# Reshaping an antibody against the Ig-like domain of endoglucanase C

The starting design is an antibody Fv that sits against the Ig-like domain of endoglucanase C from Cellulomonas fimi, with loops from both chains touching the target.

Target sequence: TAPVVTRQPVDATVALGADATFTAEASGVPAPTVRWQVRAGRGWKDVAGATGTTLTVRATARTDGTRYRAVFTNAAGSVESAVVRLTVE

Starting design: VH: EVKLEESGGGLVQPGGSLKLSCAASGFTINNYFMSWVRQTPDKRLELVAATSKGDKFIYYPDSVKGRFTISRDRAKNTLYLQMSSLKSEDTAMYYCTRVDNPTSAGFDYWGQGTLVTVSA VL: DIVMTQSQKFMSTSVGDRVTVTCKASQNIRNHLAWYQQKPGQSPKGLIYSATTRFSGVPDRFIGSGSGTDFTLTISNVQSGDLAEYFCQQRFDEAATFGAGTKLELK

Computed backbone of the complex, before any changes:
């Protein structure tokens, strides 16, 4: 069966220098794989090495305001999570 | 096409002031982390000012804090570096940079630089 | 402040060789390390971010390795166009300090 998101990630607000985490889960048969994407210009790019259900991002002045999503894929299809934002305080 | 073009460098005496400009095209400057990096004659690189999206976080190293001010004019899509109380140690090529988010696999964009020489 | 040390100021090589440039951080910076190339008369250009990931358009002969405090940039099959100065930079804190550079020269 095609993937269905069963746990949406949520926006994160964390202090400068701390780690933010985003977690997403999906059902599907076969069990879907995950990759995380970051908003880059008008499109989405894969976050290198981010293939687990949790994405960890260090909160810096450079990462403040960045938007992410998870993409779940199996042989039956793909589905995207909600878009979330990192806010750095 | 993303372009950064610095201007405003020149020869100035110690204690003097200069205002550097960086005209940006191909993107909206306020939406990006922007910085000034200088390269001294011995080729060393040093970040001298940075401002995050919307000027939310502003950073200066101790070597220039209180003397340099980064700002931007959103209407002109231009980044500035106001430099005052200049010292001979401030002699360098000054680059304007746009730093993409490290998670985005984007680009670091650098202008061609503008030379500042502080000499008696 | 985090000090970035590039212990070799100059390195000699030949076209076709494999060369390794080193960079050491004064504290654990995890993978928050970038490498830059600067050719004579040009602005610096980003090569590697997050210690191991190439920027778009960078040839795969440029290989970043390391984490924590010890990092390397390996250039396989050196080309004449790779004659440049190479800088590491930590992006762990806001100071974003650079190493002093390593100049790659032909023998």
């Amino acid at each position: 069966t095609a993937p269905v998101v069963t746990r949406q990630p949520v926006d994160a607000t964390v202090a400068l220098g701390a780690d933010a985490t985003f977690t997403a889960e999906a059902s599907g048969v076969p069990a879907p794989t995950v990759r995380w994407q970051v908003r880059a210009g008008r499109g989405w790019k894969d976050v290198a090495g981010a293939t687990g259900t949790t994405l960890t991002v260090r909160a810096t002045a450079r990462t403040d305001g960045t938007r992410y999503r998870a993409v779940f894929t199996n042989a039956a299809g793909s589905v995207e999570s909600a878009v979330v934002r990192l806010t750095v305080e | 096409e993303v372009k950064l073009e610095e201007s405003g460098g020149g020869l100035v005496q110690p204690g003097g002031s200069l205002k550097l400009s960086c005209a940006a095209s191909g993107f909206t400057i306020n939406n990006y982390f922007m910085s000034w990096v200088r390269q001294t004659p011995d080729k060393r690189l040093e970040l001298v000012a940075a401002t995050s999206k919307g000027d939310k976080f502003i950073y200066y190293p101790d070597s220039v804090k209180g003397r340099f001010t980064i700002s931007r004019d959103r209407a002109k899509n231009t980044l500035y570096l106001q430099m005052s109380s200049l010292k001979s140690e401030d002699t360098a090529m000054y680059y304007c940079t746009r730093v993409d988010n490290p998670t985005s696999a984007g680009f670091d964009y650098w202008g061609q630089g503008t030379l500042v020489t502080v000499s008696a | 402040d985090i000090v970035m040390t590039q212990s070799q100021k100059f390195m000699s090589t030949s076209v076709g060789d494999r060369v390794t440039v080193t960079c050491k951080a004064s504290q654990n910076i995890r993978n928050h390390l970038a490498w830059y190339q600067q050719k004579p008369g040009q602005s610096p250009k980003g090569l590697i971010y997050s210690a191991t990931t190439r920027f778009s358009g960078v040839p795969d002969r440029f290989i970043g390795s390391g984490s924590g405090t010890d990092f390397t940039l390996t250039i396989s099959n050196v080309q004449s166009g790779d004659l440049a100065e190479y800088f590491c930079q930590q992006r762990f804190d806001e100071a974003a300090t650079f190493g002093a550079g390593t100049k790659l020269e032909l023998k």

Numbering runs sequentially along each chain. Binder residues are marked VH or VL; unmarked residues belong to the target. The VH loops lie along Ala61 to Thr66 and reach Tyr68 and Val88, while VL meets Asp19, Arg58 and Ala61. Every structure and binding verdict here comes from computation, not measurement.

## Round 1: VH glycine in place of Phe33, tyrosine in place of Ser52, arginine in place of Lys53; VL leucine in place of Asp93

VH Phe33 rests on Ala61 and Arg62, and VH Ser52 on Ala61. VH Lys53 grazes Asp64 to Thr66, and VL Asp93 grazes Arg62. What happens when all four change?

Prediction: The design ranks far lower, so the start remains the current lead. The pose shifts, and VH Gly33 loses contact. VH Tyr52 covers Ala61 and Arg62, but apparently cannot compensate. VH Arg53 bonds to the Gly65 backbone, close to the like charge of Arg85.

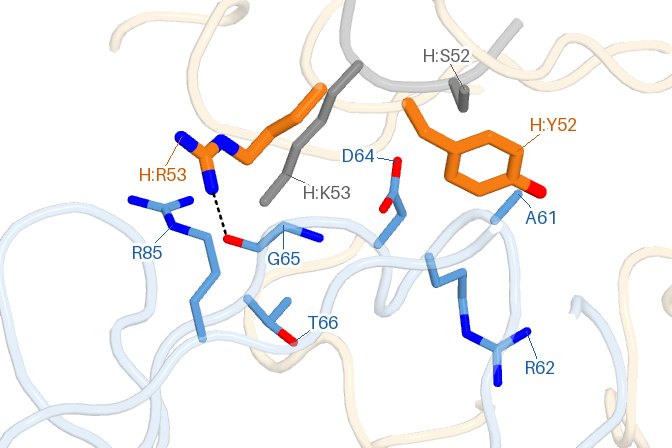
VH Arg53 and Tyr52 near Ala61, Arg62 and Gly65, with old side chains gray, new ones orange and target residues blue. Here and below, any dashes link polar atoms that lie close in one sampled model; some don't hold up in repeat predictions, and the text doesn't count them.

## Round 2: VH tyrosine in place of Phe33; VL aspartate in place of Arg91

VH Phe33 lies against Ala61 and Arg62, which VL Arg91 only brushes. How do a hydroxyl and a charge reversal fare?

Prediction: Both replacements together are expected to help, and this becomes the current lead. VH Tyr33 keeps the packing and hydrogen-bonds to Arg62, while VL Asp91 and Asp93 gain backbone bonds to it. Better hydrogen bonding around this arginine is a likely reason.

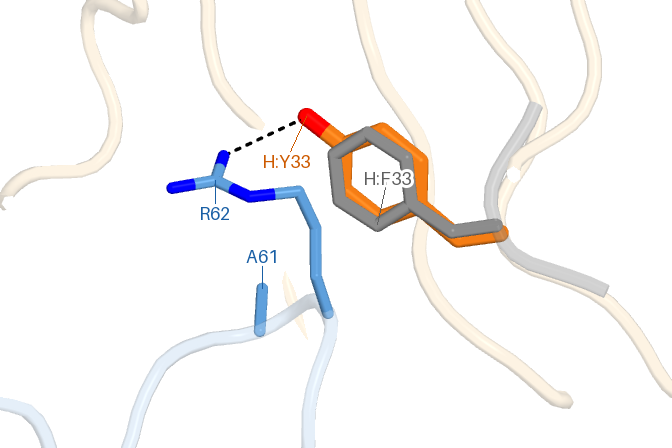
Tyrosine in place of VH Phe33, beside Ala61 and Arg62.

## Round 3: VH glutamine in place of Tyr33; VL aspartate in place of Arg30

VH Tyr33 holds Ala61 and Arg62. VL Arg30 forms a salt bridge with Asp19 but sits near positive Arg58. Do these sites suit other polar residues?

Prediction: Predicted affinity is much lower. VH Gln33 only packs on Arg62, and VL Asp30 loses contact. Losing both the ring and the Asp19 bridge probably outweighs a new bridge from VL Asp91 to Arg62.

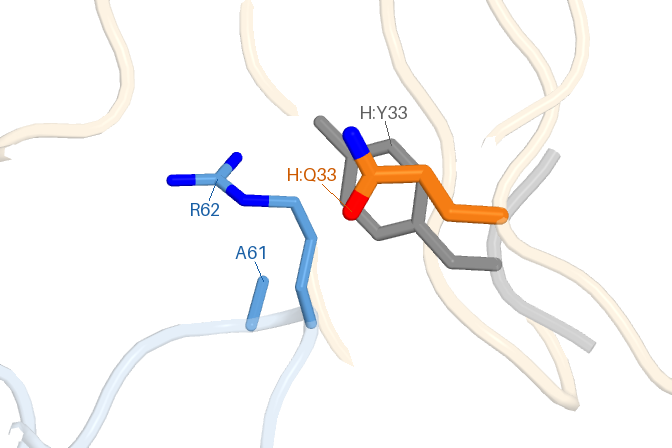
Glutamine in place of VH Tyr33, near Ala61 and Arg62.

## Round 4: VH isoleucine in place of Lys56, leucine in place of Phe57; VL tyrosine in place of Asp91 and Asp93

VH Lys56 pairs with Asp64 and bonds to the Val88 backbone. VH Phe57 covers Leu16, Ala61, Val88 and Glu89. Both VL aspartates make backbone bonds to Arg62. What does a less charged surface do?

Prediction: It is expected to hurt badly. VH Ile56 loses contact, and neither VL tyrosine keeps its backbone bond. VH Leu57 still packs, but packing seems a poor substitute for those polar links.

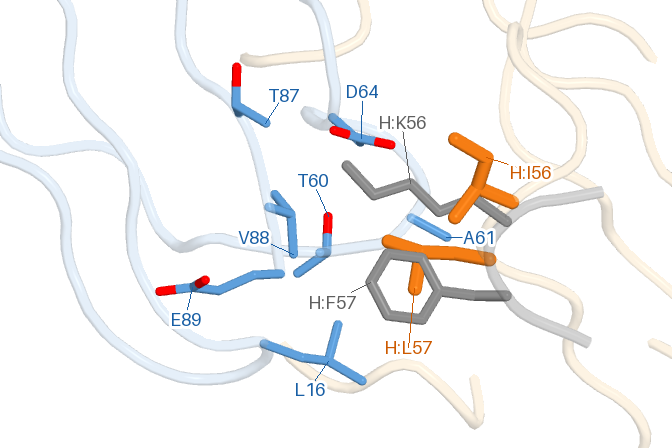
VH Ile56 and Leu57 near Ala61, Asp64 and Val88.

## Round 5: VH asparagine in place of Phe107; VL glycine in place of Tyr49

VH Phe107 skims Arg62, and VL Tyr49 skims Lys45. Do these rings matter?

Prediction: The ranking is about level, and the current lead stays. Neither replacement holds a target contact, suggesting that these light touches contribute little.

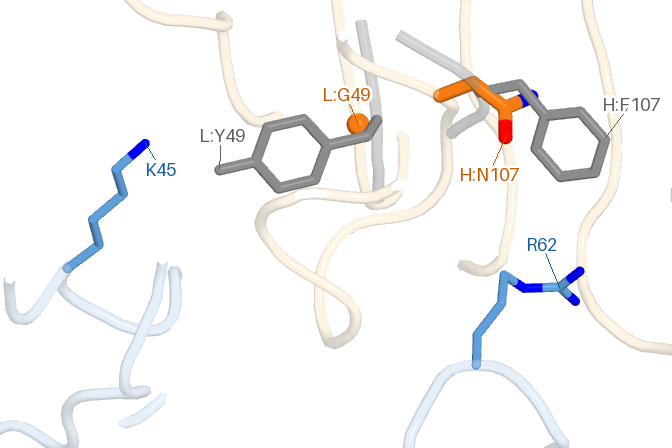
VH Asn107 and VL Gly49, with Lys45 and Arg62.

## Round 6: VH alanine in place of Pro102, glycine in place of Ala105

VH Pro102 grazes Thr66, and VH Ala105 leans on Arg62. What follows from trimming this loop, CDR-H3?

Prediction: Predicted affinity is higher, making this the current lead. VH Ala102 packs against Ala40, VH Asn101 settles on Thr66, and VH Gly105 only brushes Arg62. A more flexible loop may seat itself better.

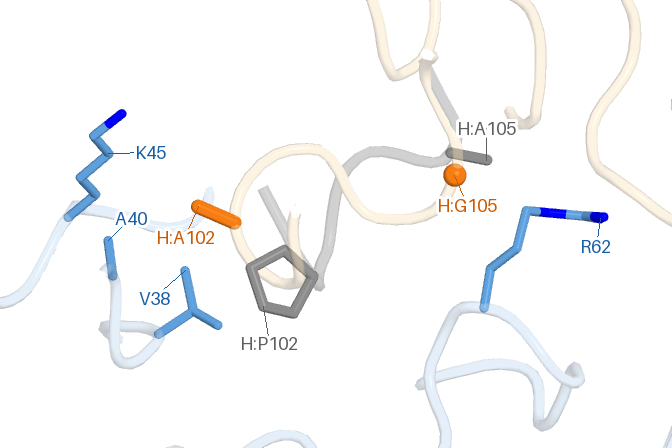
VH Ala102 and Gly105 near Ala40 and Arg62, with the old binder overlaid on the new pose.

## Round 7: VH aspartate in place of Asn31, alanine in place of Gly106

Neither original residue has a steady target contact. Can they act from a distance?

Prediction: Little change is expected, and neither replacement is kept. Both still make no lasting contact, which fits the flat result.

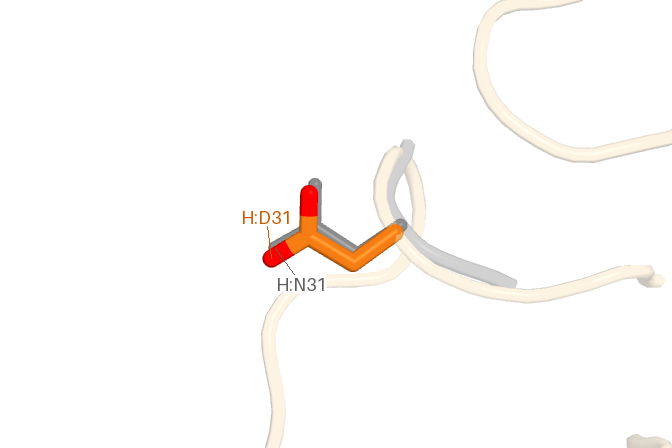
Aspartate in place of VH Asn31, with no target residue close enough to draw.

## Round 8: VH aspartate in place of Tyr33, glutamine in place of Asn101; VL glutamate in place of Asp91, tryptophan in place of Glu94

VH Tyr33 and VL Asp91 bond to Arg62, and VH Asn101 to Thr66. VL Glu94 touches Leu16 and bonds to the Ala61 backbone. How does the interface respond?

Prediction: The variant ranks far lower. No reliable pose emerges, so contacts cannot explain the result, though all four original residues made hydrogen bonds.

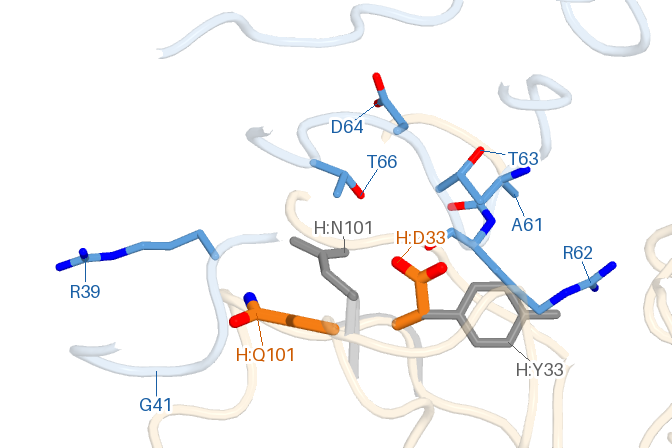
VH Asp33 and Gln101 near Arg62 and Thr66, with the variant overlaid on the earlier pose.

## Round 9: VH glutamate in place of Lys53 and Val99

VH Lys53 now bonds to the Asp64 backbone, and VH Val99 rests on Arg62. Do acids suit these spots?

Prediction: A steep drop in affinity is predicted. VH Glu99 forms a salt bridge with Arg62, but VH Glu53 loses the backbone bond, and VL Glu94 loses its packing. Repulsion between VH Glu53 and Asp64 may contribute.

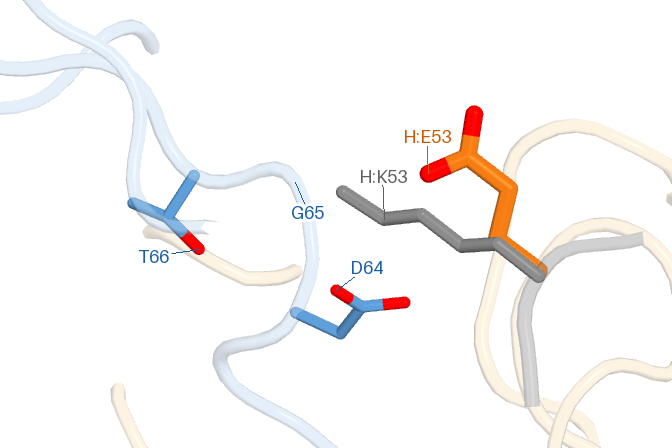
Glutamate in place of VH Lys53, near Asp64, Gly65 and Thr66.

## Round 10: VH proline in place of Ala102; VL phenylalanine in place of Arg30

VH Ala102 touches Ala40, and VL Arg30 pairs with Asp19. What do two rings bring?

Prediction: The pair is expected to hurt. VL Phe30 loses contact. VH Pro102 packs on Thr63 and Thr66, while VH Tyr33 loses its Arg62 bond and VH Asn101 its Thr66 packing. Either replacement could be responsible.

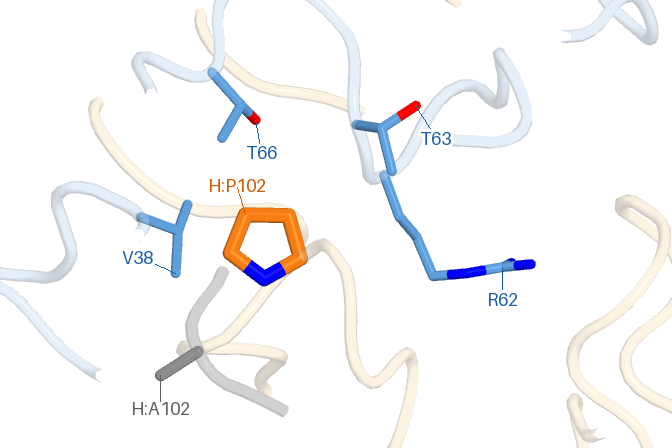
Proline in place of VH Ala102, near Thr63 and Thr66, with the old binder overlaid on the new pose.

## Round 11: VH tyrosine in place of Lys56, tryptophan in place of Gly105; VL tryptophan in place of His32 and Phe92

VH Lys56 binds Asp64 and Val88 in the model, VH Gly105 grazes Arg62, and both VL residues lie on Arg58. How do larger aromatics fit?

Prediction: The design ranks much lower. All three tryptophans find packing, but VH Tyr56 merely brushes Asp64. Hydrogen bonds from VH Tyr33, VH Lys53 and VL Asp91 also vanish, so the bulk may disturb the polar network.

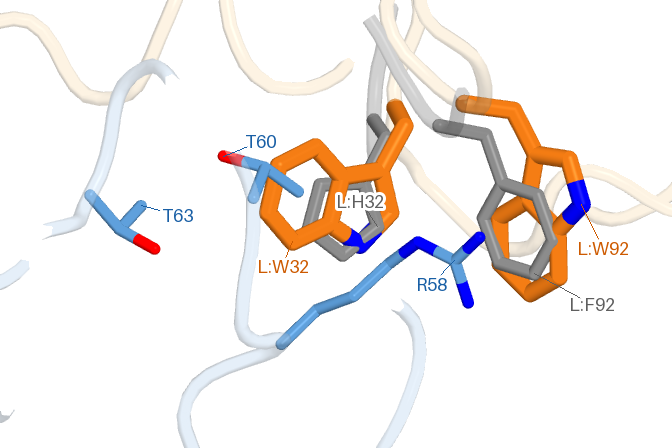
VL Trp32 and Trp92 near Arg58 and Thr60.

## Round 12: VH phenylalanine in place of Tyr33, leucine in place of Phe57, isoleucine in place of Val99; VL aspartate in place of Glu94

VH Tyr33 and Val99 contact Arg62. VH Phe57 spans Ala61, Val88 and Glu89, and VL Glu94 reaches Leu16 and Ala61. Are close chemical relatives interchangeable?

Prediction: Predicted affinity is far lower. VH Ile99 still packs, but VH Phe33 cannot hydrogen-bond, VH Leu57 keeps only Ala61, and the shorter VL Asp94 loses the backbone bond. These losses probably add up.

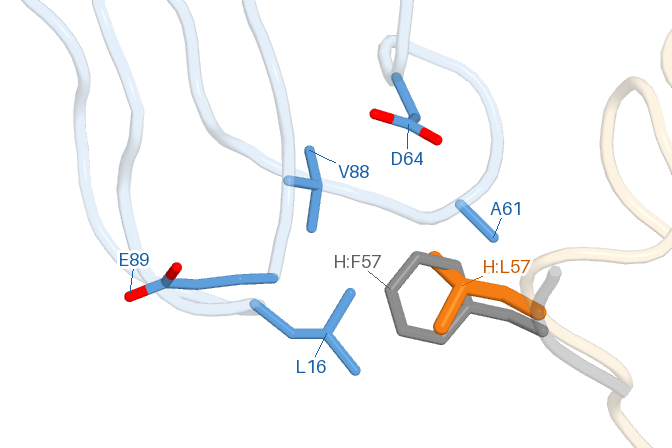
Leucine in place of VH Phe57, near Ala61, Val88 and Glu89.

## Round 13: VH methionine in place of Phe57, threonine in place of Val99

VH Phe57 covers Ala61, Val88 and Glu89, while VH Val99 meets Arg62. What do these side chains offer there?

Prediction: The ranking hardly moves, so the current lead stands. VH Met57 spans Ala61, Asp64 and Val88, and VH Thr99 stays on Arg62. Similar reach and shape seem sufficient.

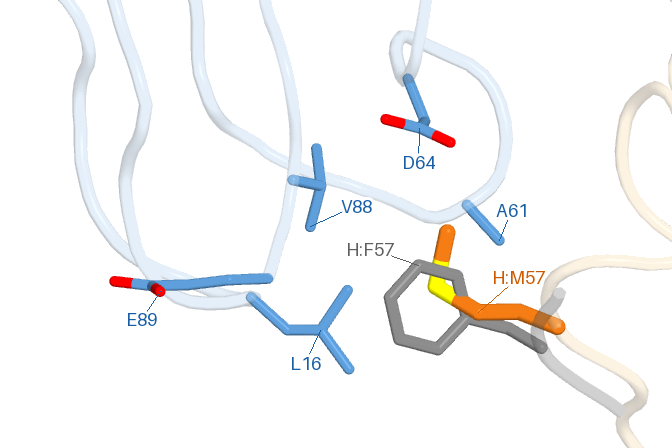
Methionine in place of VH Phe57, near Ala61, Asp64 and Val88.

## Round 14: VL tyrosine in place of Phe92, glycine in place of Ala95

VL Phe92 lies on Arg58 and makes a backbone bond to it; VL Ala95 has no steady contact. Does a hydroxyl matter here?

Prediction: Predicted affinity is essentially unchanged, and neither replacement carries forward. VL Tyr92 adds a hydrogen bond to Arg58, and VL Glu94 a salt bridge to Arg62. The contacts do not explain why no gain follows.

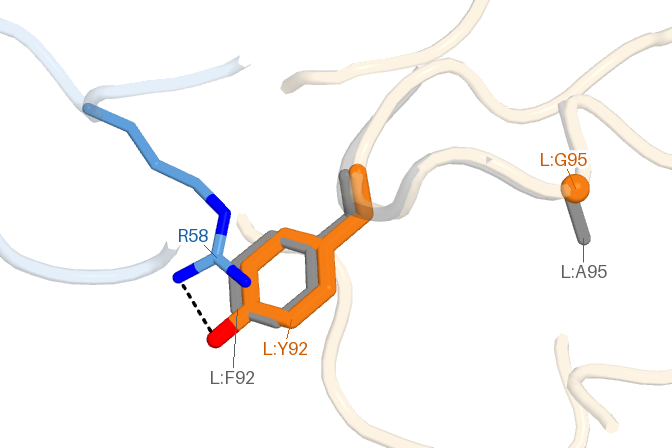
VL Tyr92 and Gly95, shown with Arg58.

## Round 15: VH isoleucine in place of Val99, proline in place of Ala102 and Gly105; VL asparagine in place of Thr53

VH Val99 rests on Arg62, VH Ala102 on Ala40, and VL Thr53 on Ala48; VH Gly105 grazes Arg62. How does a stiffer loop fare?

Prediction: It ranks lower. All four replacements pack against the target, but the VH Tyr33 bond and VH Asn101 packing disappear, as in round 10. That repetition casts suspicion on VH Pro102.

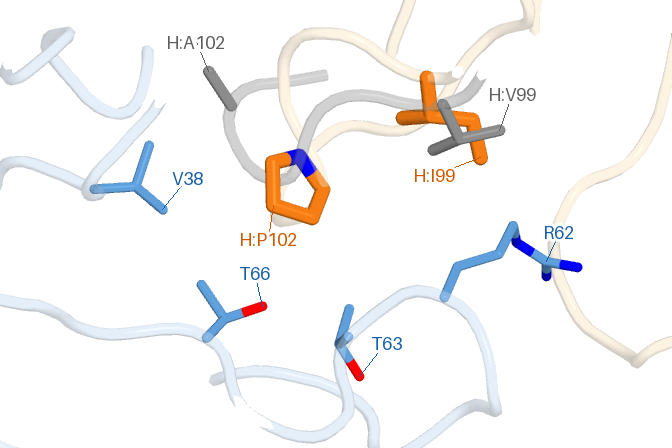
VH Ile99 and Pro102 near Arg62 and Thr66, with the old binder overlaid on the new pose.

## Round 16: VH aspartate in place of Asn101, tyrosine in place of Thr103; VL asparagine in place of Thr53, valine in place of Asp91

VH Asn101 bonds to Thr66, while VH Thr103 has no steady contact. VL Thr53 touches Ala48, and VL Asp91 makes a backbone bond to Arg62. What does this combination do?

Prediction: It is expected to help and becomes the current lead. VH Asp101 and VL Val91 preserve their bonds, the latter needing no acidic side chain. VH Tyr103 skims Lys45, and VL Asn53 skims Ala48. Such similar contacts leave the gain unexplained.

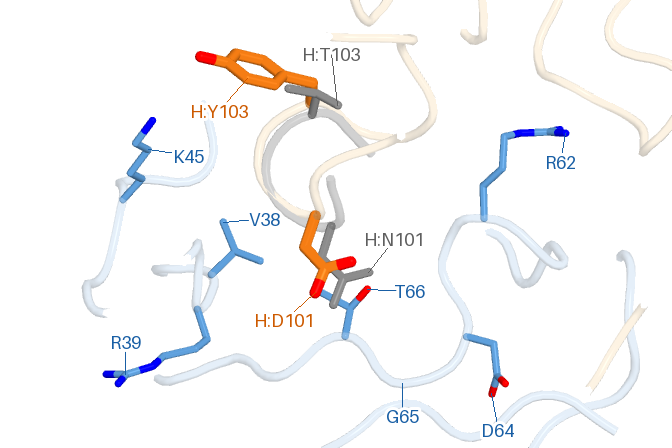
VH Asp101 and Tyr103 near Lys45 and Thr66.

## Round 17: VH serine in place of Ala102, methionine in place of Tyr103, leucine in place of Gly105; VL arginine in place of Phe92

The three VH residues lightly touch Val38, Ala40, Lys45 and Arg62 between them, and VL Phe92 holds Arg58. How does this set compare?

Prediction: The set is expected to hurt greatly. VH Met103 and Leu105 gain packing, but VH Asp101 leaves Thr66. VL Arg92 loses the backbone bond and brings positive charge beside Arg58, a plausible further cost.

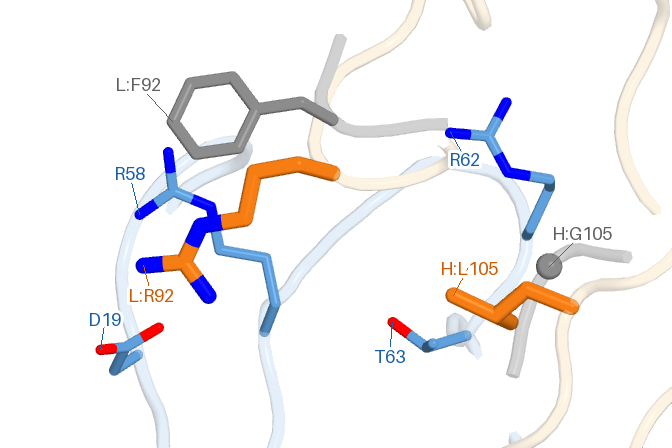
VL Arg92 and VH Leu105 near Arg58, Arg62 and Thr63.

## Round 18: VH aspartate in place of Lys53; VL methionine in place of Phe92

VH Lys53 bonds to the Asp64 backbone, and VL Phe92 sits against Arg58. What changes with this pair?

Prediction: The variant ranks far lower. VL Met92 keeps both Arg58 interactions, whereas VH Asp53 loses contact. Echoing round 9, an acid near Asp64 is the likelier cause.

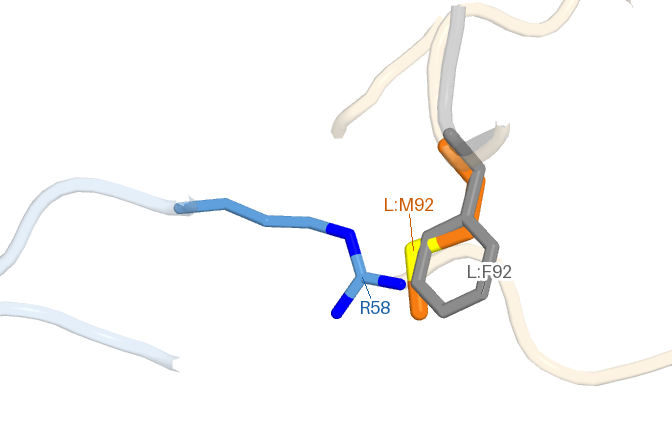
Methionine in place of VL Phe92, beside Arg58.

## What the predictions favor

The best design comes from round 16 and carries the replacements from rounds 2, 6 and 16. It ranks far higher than the start, with a confidently modelled interface.

Final design: VH: EVKLEESGGGLVQPGGSLKLSCAASGFTINNYYMSWVRQTPDKRLELVAATSKGDKFIYYPDSVKGRFTISRDRAKNTLYLQMSSLKSEDTAMYYCTRVDDAYSGGFDYWGQGTLVTVSA VL: DIVMTQSQKFMSTSVGDRVTVTCKASQNIRNHLAWYQQKPGQSPKGLIYSATNRFSGVPDRFIGSGSGTDFTLTISNVQSGDLAEYFCQQVFDEAATFGAGTKLELK

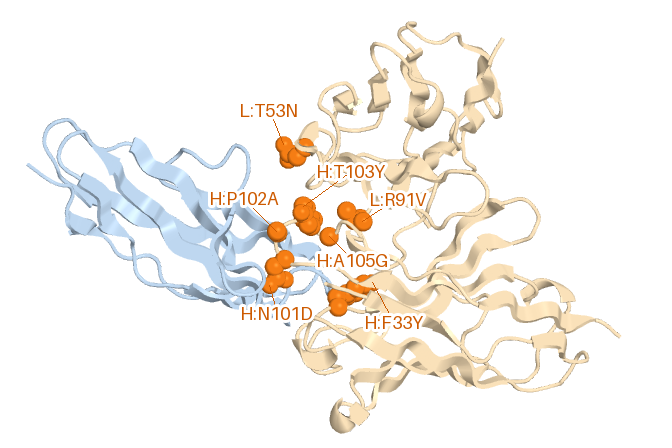
The final complex, with the target pale blue, the binder pale orange and changed side chains as orange spheres.

Most replacements come in groups, so individual preferences are inferences. Around Ala61 and Arg62, the predictions favor tyrosine at VH 33 for packing and hydrogen bonding, valine or threonine at VH 99, backbone bonds from VL 91 and 93, and glutamate's reach at VL 94.

Near Asp64, they favor lysines at VH 53 and 56, with phenylalanine or methionine at VH 57 reaching Val88. Thr66 suits aspartate or asparagine at VH 101, with small residues at VH 102 and 105. Asp19 pairs with VL Arg30, while Arg58 suits VL His32 and phenylalanine or tyrosine at VL 92.

The predictions argue against acids at VH 53, losing the ring at VH 33, proline at VH 102, arginine at VL 92, and trading established hydrogen bonds for bulk.